Mutations in an antibody Fv modelled against a PIN domain-containing protein

Target, a PIN domain-containing protein from a Flavobacteriales bacterium: MKLLLDTHVLLWFQAGDQALPKAAEQAIRSEANEAFVSMVSFWEIGLKHSIGKLPLRKPLDVFLSTITEAAFQILPLDIPHIVASSALPLHHRDPFDRMLIGQAKHEGMHLITVDAQFRAYDVPLIGL

Starting Fv, with its heavy chain (HC) and light chain (LC) each numbered sequentially: VH: QVQLQQSGPGLVKPSGTLSLTCAVSGALLDLSQYLSWVRQSPGRGLEWIGGIQLNGETAYSPSLKSRVTMSVDQPKNQFSLHLTSVTAADTAVYYCARSEKSEDYWGQGTLVTVSS VL: DIQLTQSPSSLSVSVGDRVTITCRASQAIKYNLAWYQQKPGKAPKLLLYAADVLQSGVPSRFSGSGSGTDFTLTISSLQPEDFATYYCQHSAMESFFGGGTKVEIK

Predicted starting complex, target first:
Amino acid sequence: MKLLLDTHVLLWFQAGDQALPKAAEQAIRSEANEAFVSMVSFWEIGLKHSIGKLPLRKPLDVFLSTITEAAFQILPLDIPHIVASSALPLHHRDPFDRMLIGQAKHEGMHLITVDAQFRAYDVPLIGL
Amino acid sequence: QVQLQQSGPGLVKPSGTLSLTCAVSGALLDLSQYLSWVRQSPGRGLEWIGGIQLNGETAYSPSLKSRVTMSVDQPKNQFSLHLTSVTAADTAVYYCARSEKSEDYWGQGTLVTVSS
Amino acid sequence: DIQLTQSPSSLSVSVGDRVTITCRASQAIKYNLAWYQQKPGKAPKLLLYAADVLQSGVPSRFSGSGSGTDFTLTISSLQPEDFATYYCQHSAMESFFGGGTKVEIK
Repeated sequence: MKLLLDTHVLLWFQAGDQALPKAAEQAIRSEANEAFVSMVSFWEIGLKHSIGKLPLRKPLDVFLSTITEAAFQILPLDIPHIVASSALPLHHRDPFDRMLIGQAKHEGMHLITVDAQFRAYDVPLIGL
Repeated sequence: QVQLQQSGPGLVKPSGTLSLTCAVSGALLDLSQYLSWVRQSPGRGLEWIGGIQLNGETAYSPSLKSRVTMSVDQPKNQFSLHLTSVTAADTAVYYCARSEKSEDYWGQGTLVTVSS
Repeated sequence: DIQLTQSPSSLSVSVGDRVTITCRASQAIKYNLAWYQQKPGKAPKLLLYAADVLQSGVPSRFSGSGSGTDFTLTISSLQPEDFATYYCQHSAMESFFGGGTKVEIK
């Protein structure tokens, strides 16, 4: 399966945080799956860090480089992802989440998330 | 800790403009947040007035949309409500609110009375 | 636009009772439903979001269910501090409220 991590799942996975459900962690680690991290998540981390909402123990550039050196595939943001996101119903207000949903729909991916609000969209979910 | 502080006049003359401001402390406004105004007439239920996000998306209650405007002043970390052509029916407690996923913060409320 | 109809509009209950409040949407809204508690003179307080997810710090006696058009808030064993008015809300860009349910402890 192709898996797309939401930003919180990515942060928990990198930190080894117990908040990440074991089923989600096992799905990410499984060799049967391809785990993707979106550039949208990098943008969200950078933005939230710059405004003090996301403290990091390392400089931002070091933290993001650590993610790119892990066994994730990096999903760039393309025009079709933006088009898919703009066509979504307005069930969910968070623009970063809407972009991830658009990417997952376009790319045929499962979203790894614990956020129950994602249930409003026609995207397969893991972590609920 | 995030707090919402409301300010603005509590008395407005009929046909005038109701103007309220909500100042956010403890966090900067960003794209992830839904900023809204809600009112409650004496002895009645909650009425959503409108909502706005920093990306420019807005929605207003259909019954009020011809009279209502909301705006964000990002440098001041504030957002505002303007309601024109007010009548006694607009007398209510007005609340501002800030929502981000599961986070939900409200101001303490401002009683605005429309009276001569 | 979406209309939310709450029932009952009020109820009188005893401590320890199981309380059920319903909210019906005029159109399917999937899981985009929140529940708020409001005590006199206070701002509303979020209890549940996404139909059935308990807000942090809210007691486990509160629970929610439903999807689509029919939603329920349940208080499994009413406590004296649960006297309040309860509102459902369509939690989308248009954030309409239900009419409210006043819960009186007697």

All structures and outcomes here come from computational prediction, and none has been tested experimentally.

1. HC Q33→D with LC A92→S ranks better than the starting design. HC Q33 only grazes target K53, whereas the aspartate forms a salt bridge with it. LC S92 keeps the backbone hydrogen bond to target R93 and adds a bond to the backbone of target L90. Nearby, HC L28 and S32 gain hydrogen bonds to target K53 and D94, respectively. Either mutation could account for the improvement, and both are carried forward.

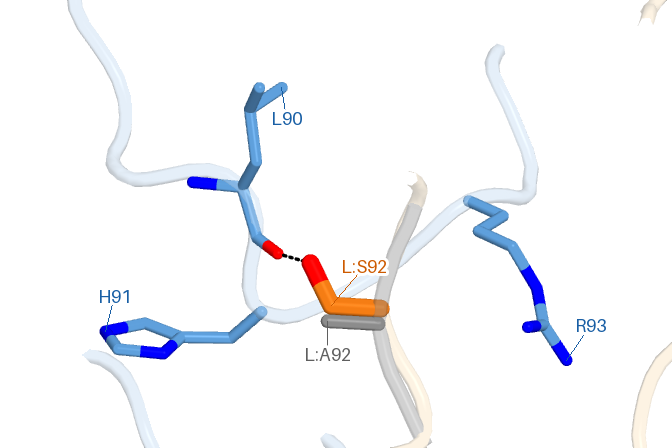
LC A92→S beside target L90, H91 and R93, with the old side chain in gray, the new one in orange and target residues in blue. Here and below, any dashes link polar atoms that lie close in one sampled model; a bond that most other predictions lack is treated as absent in the text.

2. With HC L31→F and LC S91→R, computed binding goes down relative to the best design so far. HC L31 rests against target W43 and F96, while the phenylalanine exchanges W43 for L47. LC R91 brings a positive charge close to target R93, which the serine hardly reaches. Repulsion and altered packing are both plausible causes, and neither mutation is kept.

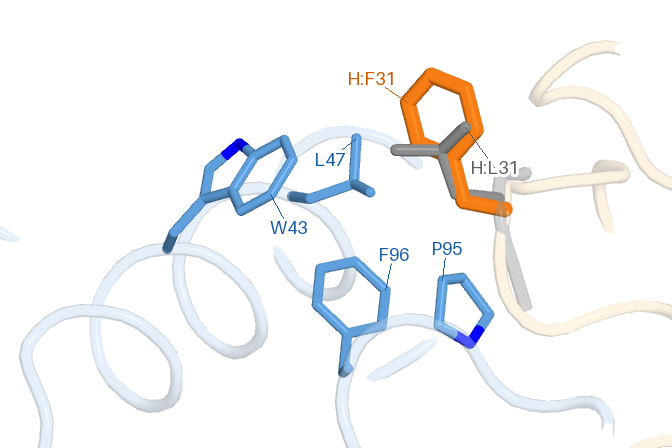
HC L31→F with target W43, L47, P95 and F96.

3. HC S102→H is predicted to bind more tightly. The serine has no lasting contact with the target, but the histidine hydrogen-bonds to target D115 and lies against D115 and Q117. Its larger, polar ring appears to span a gap that serine leaves open. This variant becomes the best design so far.

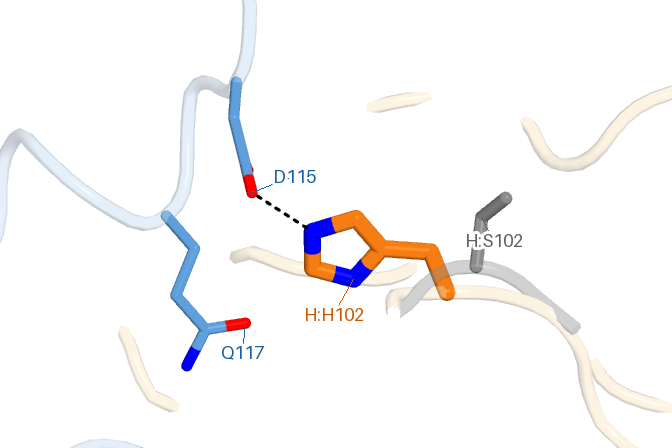
HC S102→H with target D115 and Q117.

4. LC K30→R with LC Y31→S is expected to be a much weaker binder. The arginine forms a salt bridge with target D122, but gives up the lysine's packing against target H91 and its hydrogen bond to the backbone of target A120. The serine is too short to replace the tyrosine's packing against target R119. These losses seem to outweigh the new charge pair, and both mutations are dropped.

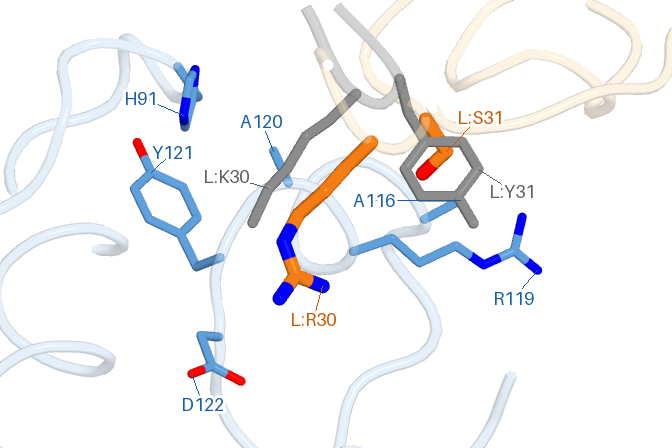
LC K30→R and Y31→S with target H91, R119, A120 and D122.

5. HC Q53→G with HC A59→S leaves computed binding about the same. Glycine loses the glutamine's packing and hydrogen bond with target R93, and HC position 59 stays clear of the target with either residue. The glutamine's contacts therefore appear to contribute little. The best design so far is unchanged.

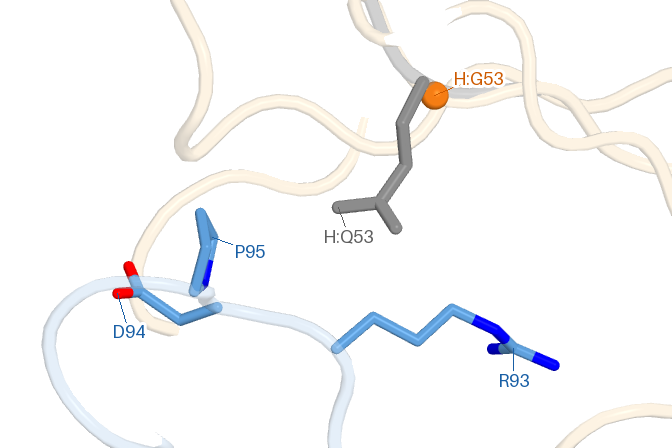
HC Q53→G with target R93, D94 and P95.

6. HC D30→L is computed to be strongly unfavorable and is discarded. The aspartate lies against target I51 and K53 and forms a salt bridge with the lysine. With leucine, the complex has no reliably predicted arrangement, so no new contacts can be described. Since this is the only mutation, the aspartate evidently matters, probably because it offsets the positive charge here.

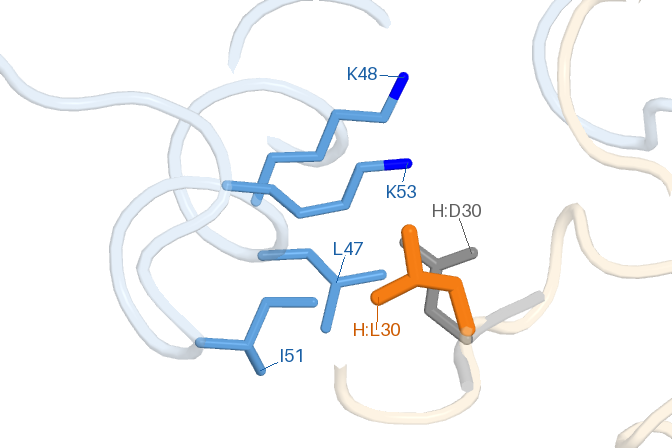
HC D30→L with target K48, I51 and K53.

7. The variant with HC S32→V and LC M93→F ranks far worse and is not kept. HC S32 hydrogen-bonds to target K48 and D94. Valine sits against both and against target F96, but has no hydroxyl to satisfy the charged groups. HC K101 also loses its salt bridge to target E44, and LC F93 lacks the methionine's packing against target R93. Covering charges with a nonpolar side chain is a likely cost, although the mutations are not separated.

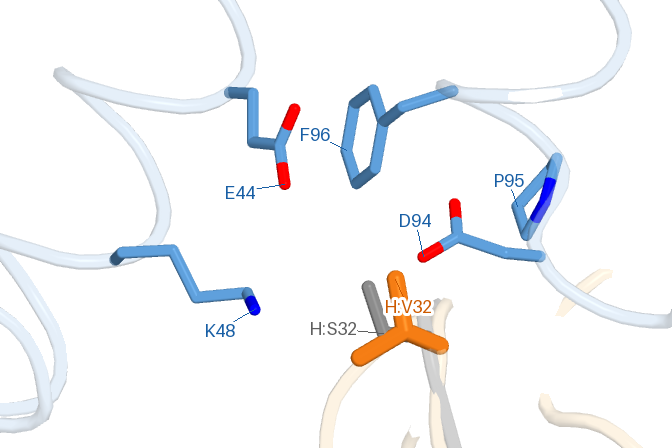
HC S32→V with target E44, K48, D94 and F96.

8. For HC L31→M with HC R98→L, predicted binding is essentially unchanged. Methionine keeps the contact with target W43 and exchanges F96 for P95, suggesting that this hydrophobic patch accepts a flexible side chain of similar size. HC L98 removes a positive charge near target K53, with no evident net benefit. Neither mutation is adopted.

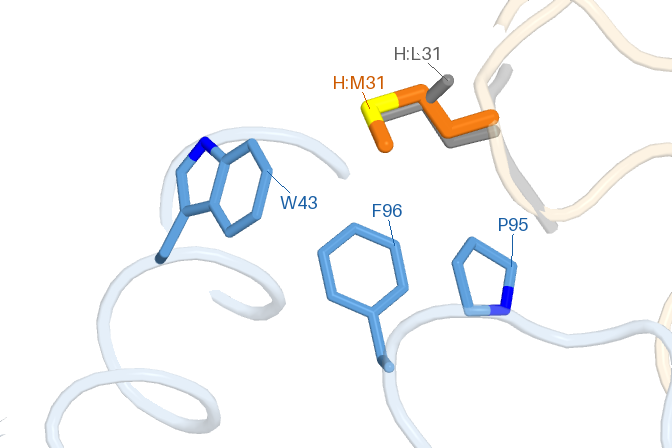
HC L31→M with target W43, P95 and F96.

9. LC A50→I is predicted to bind much more weakly, so the alanine stays. Isoleucine retains the backbone hydrogen bond to target R119 and the packing against target Q117, and it adds contact with target A116. The contacts do not explain the drop. One possibility is that a branched side chain crowds a position so close to the target.

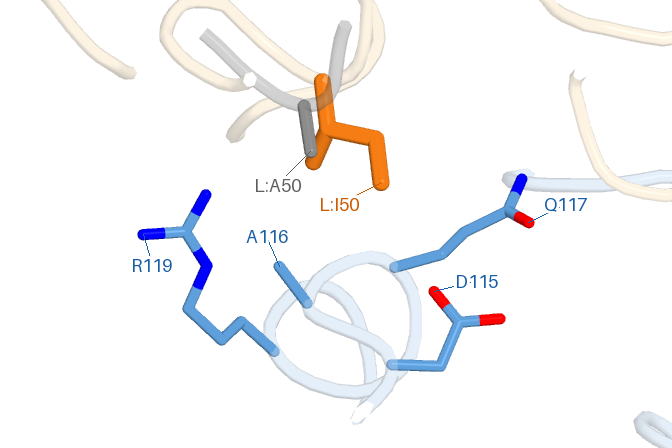
LC A50→I with target A116, Q117 and R119.

10. With LC Y31→E and LC D52→Y, computed binding falls sharply. In the best design so far, target R119 is held by packing from LC Y31 and a salt bridge from LC D52. The variant swaps the aromatic and acidic roles, and its placement on the target becomes uncertain. The location of each group may matter as much as its chemistry. Both original residues remain.

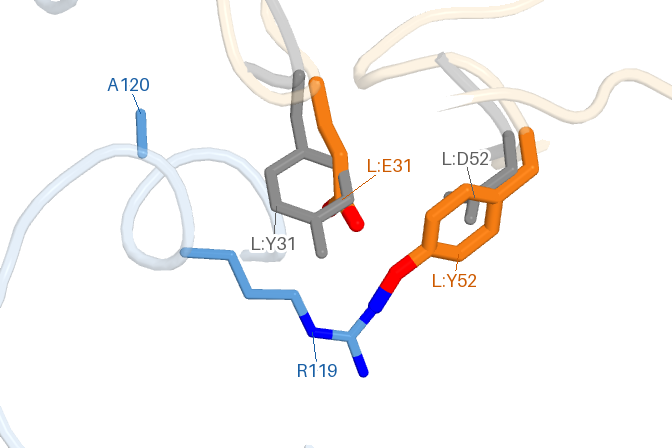
LC Y31→E and D52→Y with target R119 and A120.

11. HC K101→L with LC K30→V ranks far worse and is set aside. HC K101 reaches an acidic cluster, forming salt bridges with target E44, D94 and D97, while LC K30 bonds to the backbone of target A120. Neither hydrophobic replacement can make such interactions, and no dependable binding geometry emerges. Leaving the acidic cluster unpaired is probably costly, though the LC mutation may contribute too.

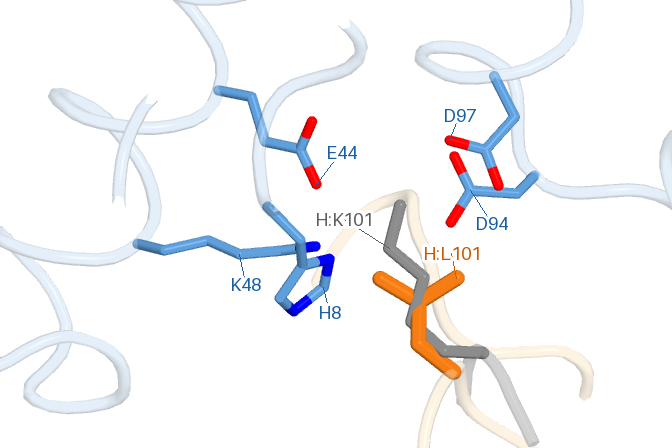
HC K101→L, overlaid on the earlier design's pose, with target H8, E44, K48, D94 and D97.

12. HC D104→E with LC V53→T is expected to be a stronger binder. Neither acid at HC position 104 contacts the target steadily. LC V53 only brushes target A116, and the threonine just as lightly touches target A116 and R119. LC S92 meanwhile loses its hydrogen bond to target L90, so the contacts offer no clear reason for the gain. Both mutations join the best design so far.

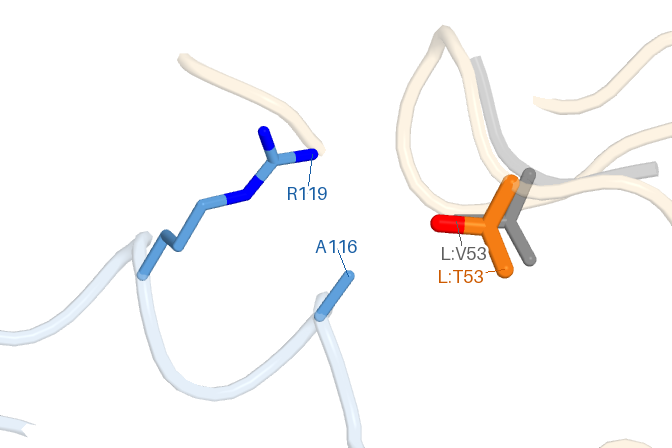
LC V53→T with target A116 and R119.

13. HC L31→F with LC Y49→R is computed to be highly unfavorable. This time the phenylalanine loses both target W43 and F96 and only skims P95. LC R49, a framework residue, gains a salt bridge to target D115, which the tyrosine scarcely reaches, but HC H102 loses its contacts with target D115 and Q117. The arginine may displace the histidine, and the phenylalanine may again fit poorly. Neither is retained.

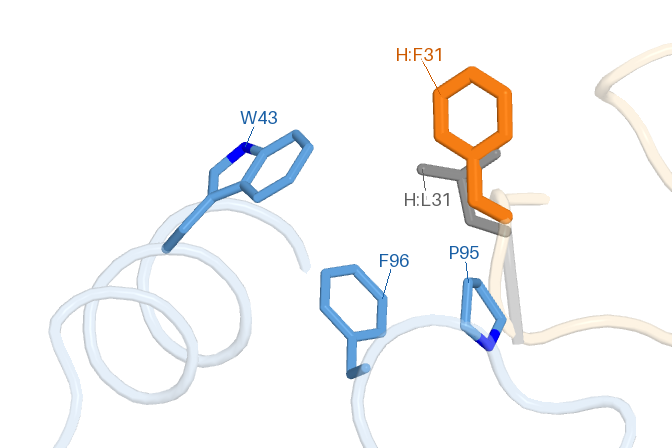
HC L31→F with target W43, P95 and F96.

14. HC S32→G with HC D33→N is predicted to bind far more weakly and is dropped. Glycine cannot make the serine's hydrogen bonds to target K48 and D94, and neutral asparagine forfeits the salt bridge to target K53. HC L28 also loses its bond to target K53, and HC L31 its packing against target F96. Together, the mutations appear to loosen much of CDR-H1.

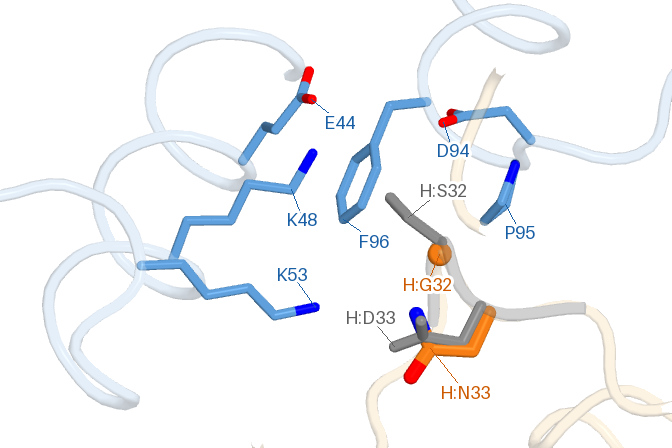
HC S32→G and D33→N with target K48, K53, D94 and P95.

15. LC Y31→W with LC S92→N ranks worse. Tryptophan keeps the packing against target R119 and extends it to A120. Asparagine preserves the backbone hydrogen bond to target R93 but loses the serine's contact with target L90, and LC A50 no longer rests against target Q117. The larger side chains may shift the LC unfavorably, and neither is carried forward.

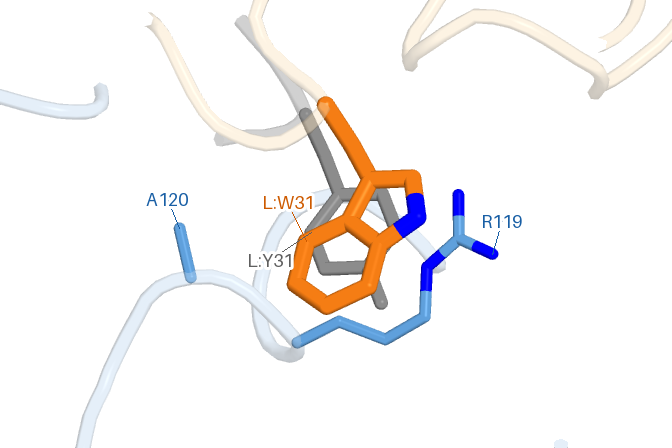
LC Y31→W with target R119 and A120.

16. With HC Q53→E and LC K30→I, computed binding goes down steeply. The glutamate replaces the glutamine's hydrogen bond and packing at target R93 with a salt bridge. The isoleucine still lies against target A120 but cannot bond to its backbone. Every variant that replaces LC K30 ranks far worse, which points to the lysine, although each carries a second mutation. Both mutations are discarded.

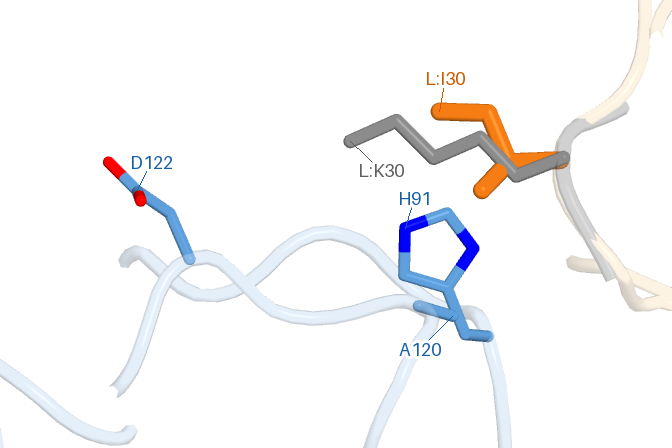
LC K30→I with target H91, A120 and D122.

The best design overall is variant 12, which carries HC Q33→D, S102→H and D104→E and LC V53→T and A92→S. It ranks far better than the starting design, and its interface is predicted with moderate confidence.

Final sequence: VH: QVQLQQSGPGLVKPSGTLSLTCAVSGALLDLSDYLSWVRQSPGRGLEWIGGIQLNGETAYSPSLKSRVTMSVDQPKNQFSLHLTSVTAADTAVYYCARSEKHEEYWGQGTLVTVSS VL: DIQLTQSPSSLSVSVGDRVTITCRASQAIKYNLAWYQQKPGKAPKLLLYAADTLQSGVPSRFSGSGSGTDFTLTISSLQPEDFATYYCQHSSMESFFGGGTKVEIK

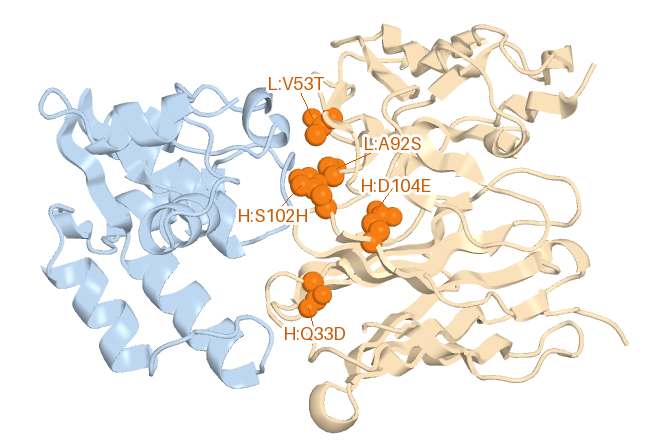
The final complex, with the target in pale blue, the binder in pale orange and side chains that differ from the start as orange spheres.

Against this target, the predictions favor a binder that matches neighboring basic, acidic and hydrophobic patches. Acidic HC D30, D33 and E100 surround target K53, HC S32 offers a small hydroxyl to target K48 and D94, and HC K101 supplies a long cation to target E44, D94 and D97. The patch around target W43 suits leucine at HC 31, with methionine apparently tolerated. Histidine at HC 102 reaches target D115 and Q117. Around target R119 and A120, the favored LC arrangement is lysine at 30, tyrosine at 31, alanine at 50 and aspartate at 52, while serines at LC 91 and 92 meet target R93.

The clearest things to avoid, each tested alone, are leucine at HC 30 and isoleucine at LC 50. Paired mutations also argue against stripping the polar groups from HC 32, 33 and 101, replacing LC K30, placing phenylalanine at HC 31, or adding positive charge near target R93. A new salt bridge is not enough to improve predicted binding when it comes at the expense of existing hydrogen bonds and packing.